Side-chain changes in a minibinder designed against a UbiC transcription regulator-associated protein

The target was the UbiC transcription regulator-associated domain-containing protein of Cupriavidus pauculus.

Target sequence: MIEQTVGVTVGDIKQTIGATTIRGDMARRLLVEPGVAGLKINRTYLDDAKKPLLITANTYPADKVRFTFWMHRAPKSG

Starting binder sequence: GPLTAVVELDDPLVVLIDAEVLSDDGDGVRVRLRVAVFSDDGEVLSLNEIIVFIPPGETEREFPFEYGVDPDESRERTSFLRVRLRR

Backbone model:
């Protein structure tokens, strides 16, 4: 059970997914060779007033991650 | 003393964490976290840069974060971190 410390309601979450090359400070902090490919996921969590509560930028080494999405085709008359 | 942030994780993860207070004003405290999550074998699972907001009157707050992905499940794993402010 996850207990909320403060009554904060998350509204929208903006998400961007992109390919990246891990280098520079990021590679150094992670003890990886600069130049490895990565998958970067950025999220901004907004409250009911559209203000940011939490901003994340997550990078995964490309060979360690795969995202699969199921997309459903809605029935249509045309 | 100066305002600092201490970070605790809910799960027993192998991590490197850097926490930096970005601002401390009447509207709250903003903290930047840089979290590297590793497998038991020492391989990088995720690189996370996280900015959290702790409202006025609060000295700690819990936040979700995603780390690593099980390739077979196609889902990010979620854990929680608690940020505590110290003077």
């Amino acid at each position: 059970m996850i207990e909320q410390t403060v009554g904060v309601t998350v509204g929208d979450i903006k998400q961007t997914i992109g390919a990246t090359t891990i280098r520079g400070d990021m590679a150094r902090r992670l003890l990886v060779e600069p130049g490895v490919a990565g998958l970067k996921i950025n999220r901004t969590y907004l409250d009911d007033a559209k203000k940011p509560l939490l901003i994340t930028a997550n990078t995964y080494p490309a060979d360690k991650v795969r995202f699969t999405f199921w997309m459903h085709r809605a029935p249509k008359s045309g | 003393g100066p305002l600092t942030a201490v970070v605790e994780l809910d799960d027993p993860l192998v991590v490197l964490i850097d926490a930096e207070v970005l601002s401390d004003d009447g509207d709250g405290v903003r903290v930047r976290l840089r979290v590297a999550v590793f497998s038991d074998d020492g391989e990088v699972l995720s690189l996370n840069e996280i900015i959290v907001f702790i409202p006025p009157g609060e000295t700690e707050r819990e936040f979700p974060f995603e780390y690593g992905v099980d390739p077979d499940e196609s889902r990010e794993r979620t854990s929680f971190l608690r940020v505590r402010l110290r003077r």

All structures and effects on binding were computed with a structure prediction model, not measured.

The first variant of the starting binder, which served as the initial template, changed Ser46 to Tyr and Tyr67 to Met. Ser46 had rested against target Tyr60, which Tyr67 only grazed. Predicted binding was greatly reduced. The model could not place the variant reliably; a bulky ring at position 46 may have crowded target Tyr60, but the two changes were not separated.

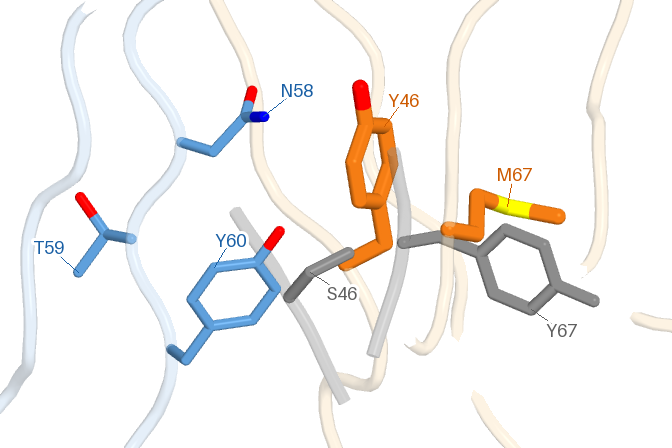
Ser46 to Tyr and Tyr67 to Met, overlaid on the template pose near target Asn58, Thr59 and Tyr60, with old side chains gray, new ones orange and target residues blue. Here and below, any dashes link polar atoms that lie close in one sampled model; some don't hold up in repeat predictions, and the text doesn't count them.

Phe38 to His was paired with Ile51 to Gly. Phe38 had brushed target Leu30, and Ile51 had formed a backbone hydrogen bond with target Ile55. The pair was predicted to impair binding. No dependable pose emerged. Glycine can make the same bond, but its flexibility may have loosened the strand.

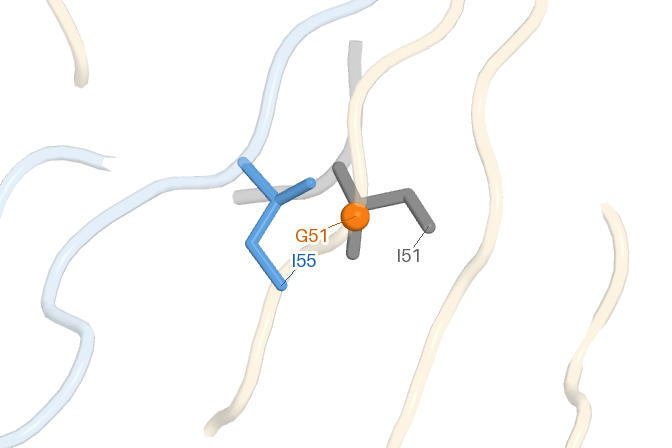
Ile51 to Gly beside target Ile55.

Val52 to Tyr was combined with Glu66 to Val. Val52 had lightly touched target Leu53 and Leu54, while Glu66 had a salt bridge to target Arg43 and a hydrogen bond to target Tyr45. This variant was less likely to bind, by the model, and its position was uncertain. Valine cannot make those polar contacts, although the added tyrosine could also have been responsible.

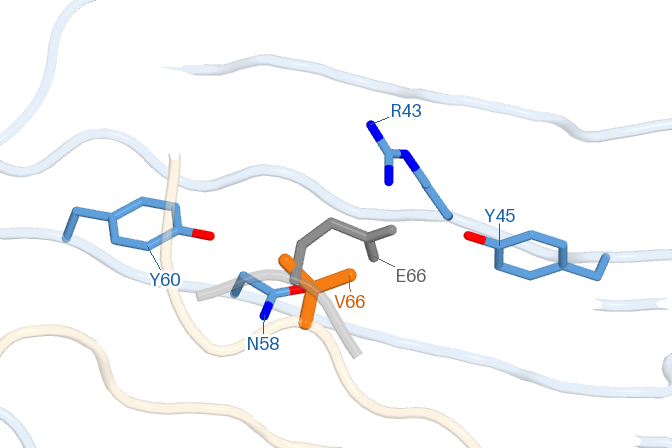
Glu66 to Val near target Arg43, Tyr45, Asn58 and Tyr60.

Ala36, which lay against target Leu30, was changed to Glu. Predicted binding was improved, and the variant became the template. Glu36 packed against target Arg29 and formed a salt bridge with it, while binder Leu47 also gained contact with that arginine. The longer, acidic side chain probably helped by reaching a positive charge on the target helix.

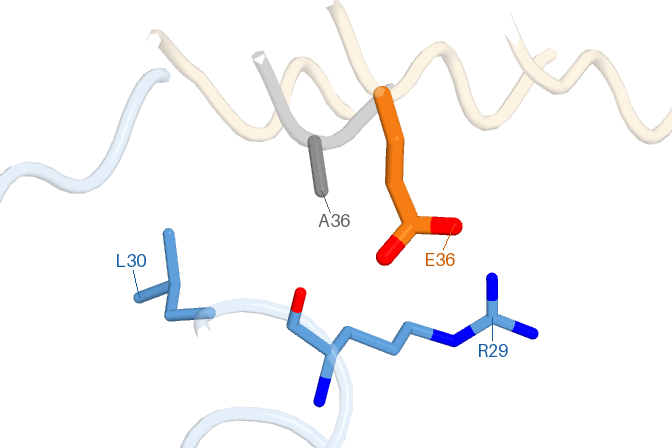
Ala36 to Glu beside target Arg29 and Leu30.

Glu76 to Lys replaced a residue that had a salt bridge to target Arg43 and hydrogen bonds to target Asn58 and Tyr60. The change was expected to reduce affinity. Lys76 kept no stable contact with the target, and binder Glu66 lost its bond to target Tyr45. A positive charge was probably unsuited to the neighborhood of the arginine.

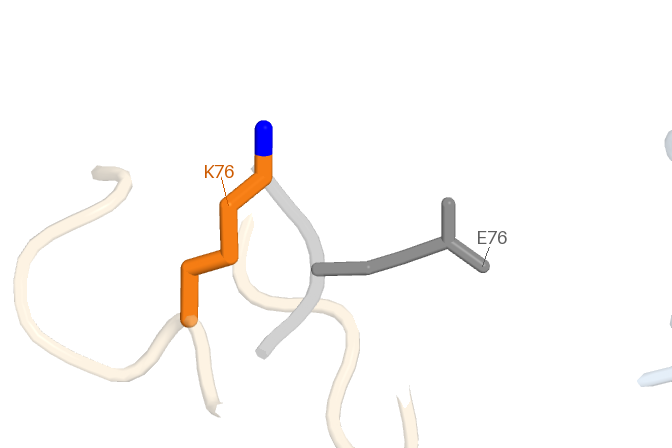
Glu76 to Lys, with the template overlaid on the variant's pose and no target residue near enough to draw.

The next variant changed Gly42 to Ile and Arg84 to Met. Gly42, in a loop, had skimmed target Leu31, and Arg84 had no regular partner on the target. The model predicted sharply diminished binding and gave no trustworthy pose. These sparse contacts did not explain the result, though the loop may have needed glycine's backbone freedom.

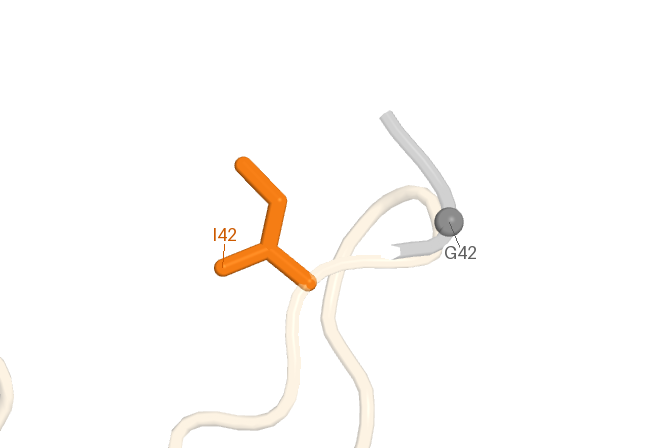
Gly42 to Ile, overlaid on the template pose, with no target residue near enough to draw.

Pro64, a strand residue lying against target Tyr45, was changed to Ile. Predicted binding fell steeply. The complex could not be modelled with confidence. Proline's compact ring and constrained backbone may have set a local shape that a branched side chain could not reproduce.

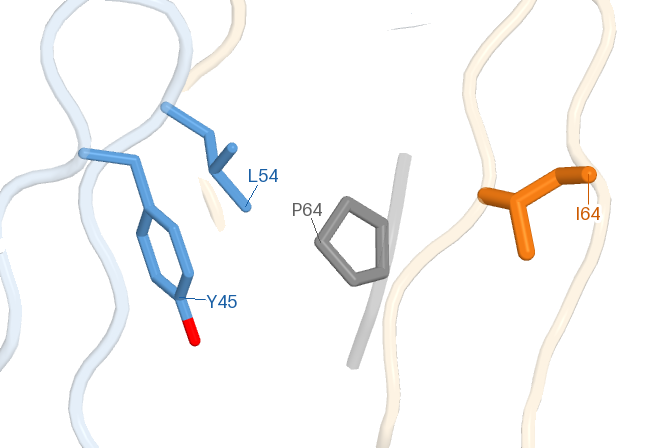
Pro64 to Ile, overlaid on the template pose near target Tyr45 and Leu54.

Ile50 to Leu was made together with Val69 to Trp. Ile50 had contacted target Thr56, and Val69 target Tyr60 and Val65. The pair was expected to enhance affinity and entered the template. Leu50 touched target Leu54 as well as Thr56, while Trp69 spread over target Val65, Arg66 and Phe67 and hydrogen-bonded to the Arg66 backbone. Broader packing was a plausible cause, but neither change was tested alone.

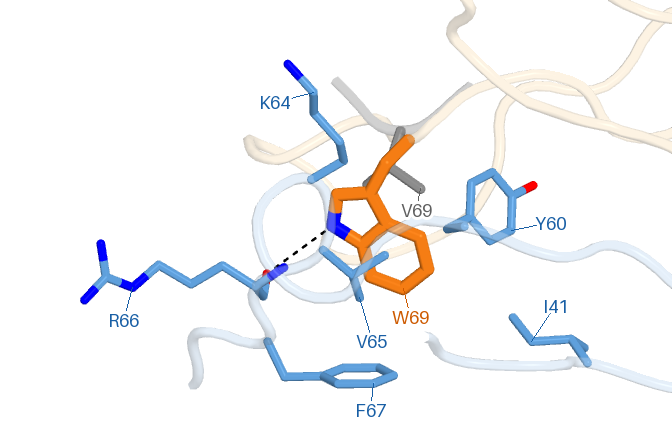
Val69 to Trp among target Ile41, Tyr60, Lys64, Val65, Arg66 and Phe67.

Glu66, still bonded to target Arg43 and Tyr45, was changed to Gln. Predicted binding was essentially unchanged, and the template was kept. Gln66 formed hydrogen bonds to target Arg43 and Asn58, suggesting that a neutral polar group could stand in for the charge here.

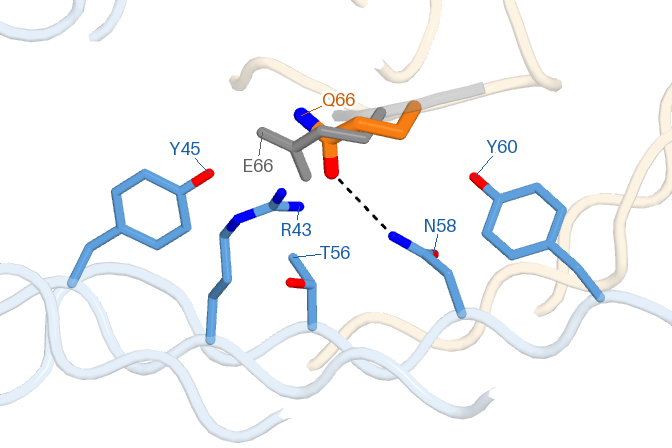
Glu66 to Gln near target Arg43, Tyr45, Thr56, Asn58 and Tyr60.

Phe53 to Tyr altered a residue that packed against target Leu53 and shared a backbone hydrogen bond with it. The variant was about as likely to bind, by the model, and was not adopted. Tyr53 preserved both interactions and also touched target Pro52 and Ile55. The similar ring apparently fitted, with little to gain from its hydroxyl.

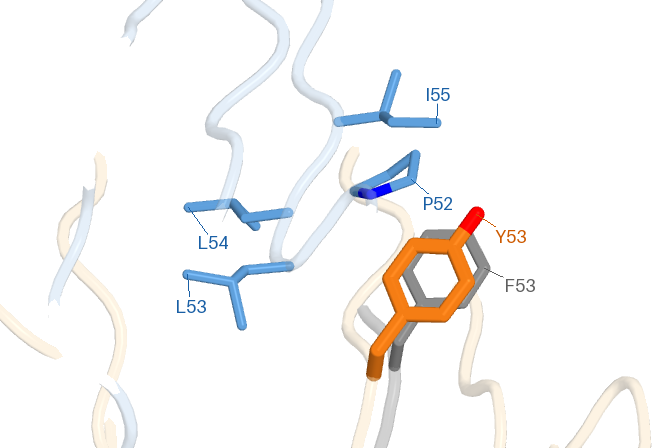
Phe53 to Tyr beside target Pro52, Leu53, Leu54 and Ile55.

Asn48 to Arg was tested with Phe53 to Trp. The original residues had lain against target Asn58 and Leu53, respectively. Together the changes were predicted to impair binding severely. Arg48 gained a hydrogen bond to target Tyr60, but Trp53 lost the backbone bond and only grazed target Pro52 and Leu53. Binder Val44 and Leu47 also lost contacts around target Arg29 to Leu31. Either larger residue may have disturbed the strand pairing.

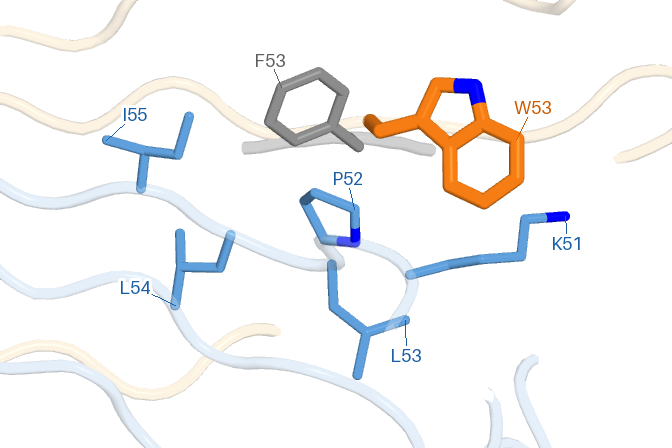
Phe53 to Trp near target Lys51, Pro52, Leu53, Leu54 and Ile55.

Glu76 was next changed to Arg. The glutamate had touched target Ile41 and bonded to target Arg43, Asn58 and Tyr60. A large reduction in affinity was expected. Arg76 placed its positive charge near target Arg43, and binder Glu66 again lost its bond to target Tyr45. As with lysine, reversing the charge probably disrupted this polar cluster.

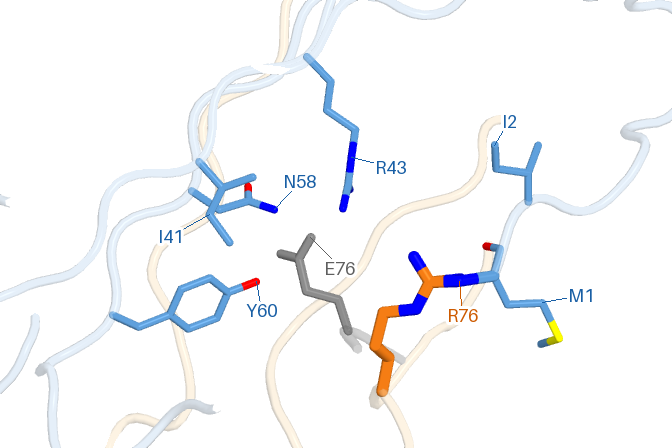
Glu76 to Arg near target Met1, Ile2, Ile41, Arg43, Asn58 and Tyr60.

Ile17 to Leu accompanied Val44 to Pro. Ile17 had no lasting target contact, whereas Val44, in a loop, touched target Leu30 and Leu31. This combination was predicted to boost binding and was carried forward. Pro44 retained both leucine contacts and added target Arg29, while Leu17 made no stable contact. Proline may have steadied the loop against the helix, although its effect was not isolated.

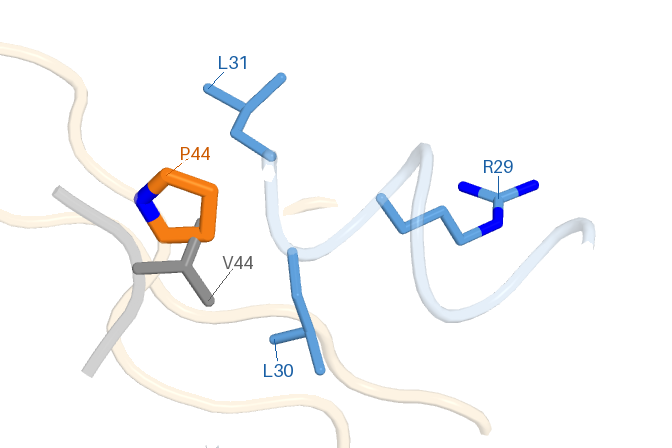
Val44 to Pro beside target Arg29, Leu30 and Leu31.

Pro64, now resting on target Tyr45 and Leu54, was changed to Val. The variant was far less likely to bind, by the model. The binder shifted, leaving Val64 in only faint contact with target Ile2 and Gln4, and the salt bridge from binder Arg34 to target Asp25 disappeared. Together with the isoleucine result, this suggested that proline's geometry mattered more than hydrophobicity.

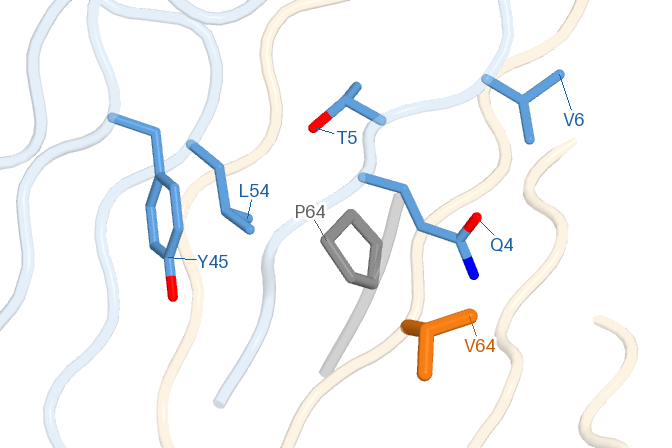
Pro64 to Val near target Gln4, Thr5, Val6, Tyr45 and Leu54.

Leu45, which made only glancing contact with target Tyr60, was changed to Val. Predicted binding was improved, making this the new template. Val45 packed against the tyrosine, binder Glu66 and Gly68 gained backbone hydrogen bonds to target Asn58 and Tyr60, and binder Leu17 reached target Arg29. The shorter, strand-favoring residue may have let the chains settle closer together.

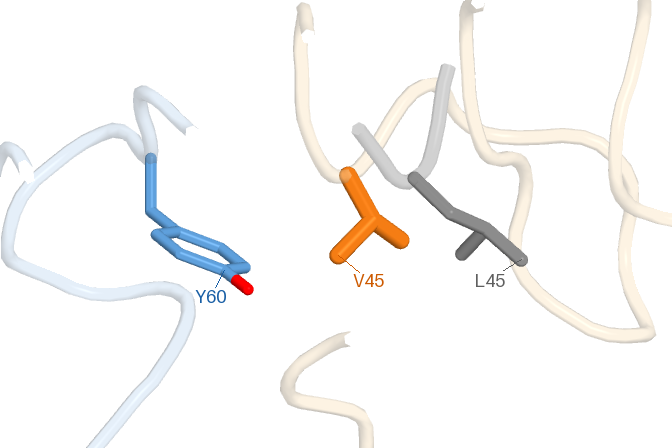
Leu45 to Val beside target Tyr60.

Asp18 to Ala was combined with Gly68 to His. Asp18 had no persistent target contact in this template, and Gly68 had its backbone bond to target Tyr60. Predicted binding stayed about level, so neither change was retained. His68 kept that bond and packed against target Tyr60, Val65 and Phe67, but the added contacts brought no evident net benefit.

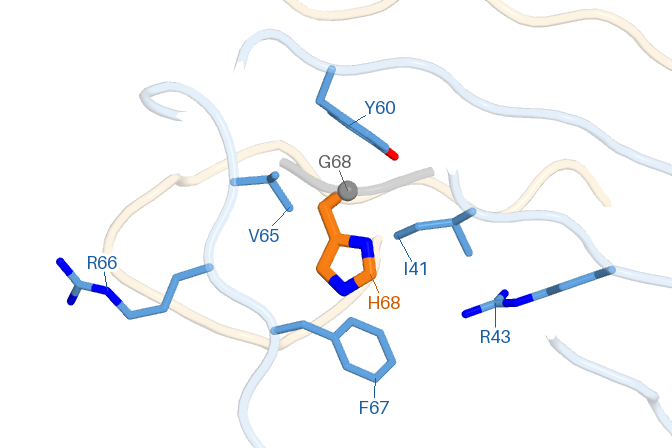
Gly68 to His among target Ile41, Arg43, Tyr60, Val65, Arg66 and Phe67.

Phe65, which had just brushed target Asn58, was changed to Glu. Little difference in affinity was expected, and the template stood. Glu65 found no stable partner, and binder Glu66 lost its bonds to target Arg43, Tyr45 and Asn58. The contacts did not explain why these losses were tolerated.

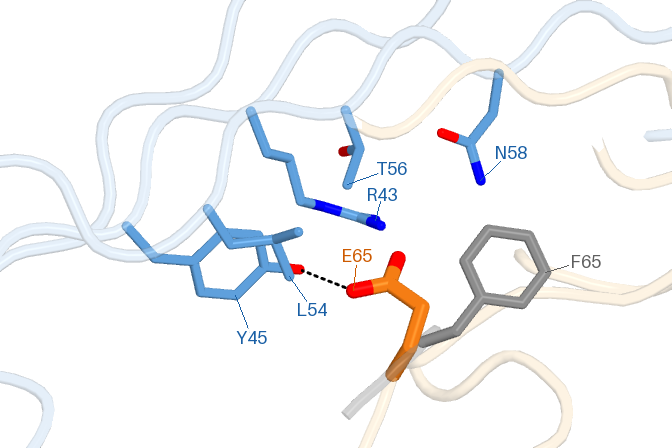
Phe65 to Glu near target Arg43, Tyr45, Leu54, Thr56 and Asn58.

The best design was therefore the template carrying Ile17 to Leu, Ala36 to Glu, Val44 to Pro, Leu45 to Val, Ile50 to Leu and Val69 to Trp. Its interface was modelled with confidence, and its predicted binding was greatly improved over the start.

Final binder sequence: GPLTAVVELDDPLVVLLDAEVLSDDGDGVRVRLRVEVFSDDGEPVSLNELIVFIPPGETEREFPFEYGWDPDESRERTSFLRVRLRR

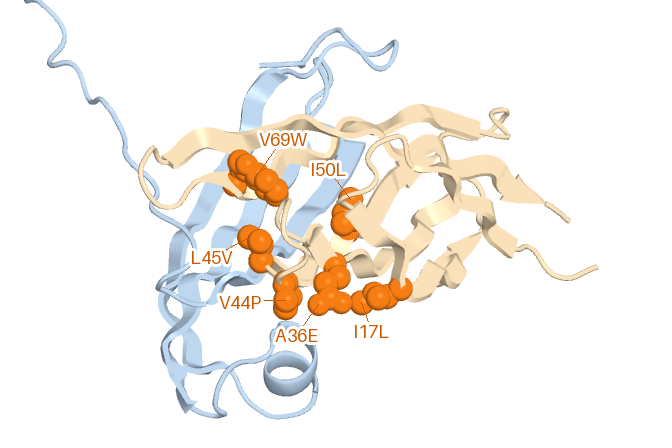
The final complex, with the target pale blue, the binder pale orange and side chains differing from the start as orange spheres.

Overall, the predictions favored a binder strand paired with the target's, through backbone bonds from binder positions 47, 49, 51 and 53 to target Thr59, Ala57, Ile55 and Leu53. Modestly sized side chains suited this strand: Val45 and Ser46 against target Tyr60, Leu50 against target Leu54 and Thr56, and Phe or Tyr at position 53. Around the target helix, the model favored nonpolar packing by binder Pro44 and Leu47, with salt bridges from binder Glu36 to target Arg29 and binder Arg34 to target Asp25. Near target Arg43, it preferred Glu at binder position 76 and accepted Glu or Gln at 66. Trp69 arrived in a favorable pair but kept no clear contact in the final model.

The predictions argued most directly against a positive charge at binder position 76 and against replacing Pro64 with a branched residue. Enlarging positions 42, 46 or 48, or introducing Gly51, Trp53 or Val66, also accompanied weaker predicted binding, although each was tested only alongside another change.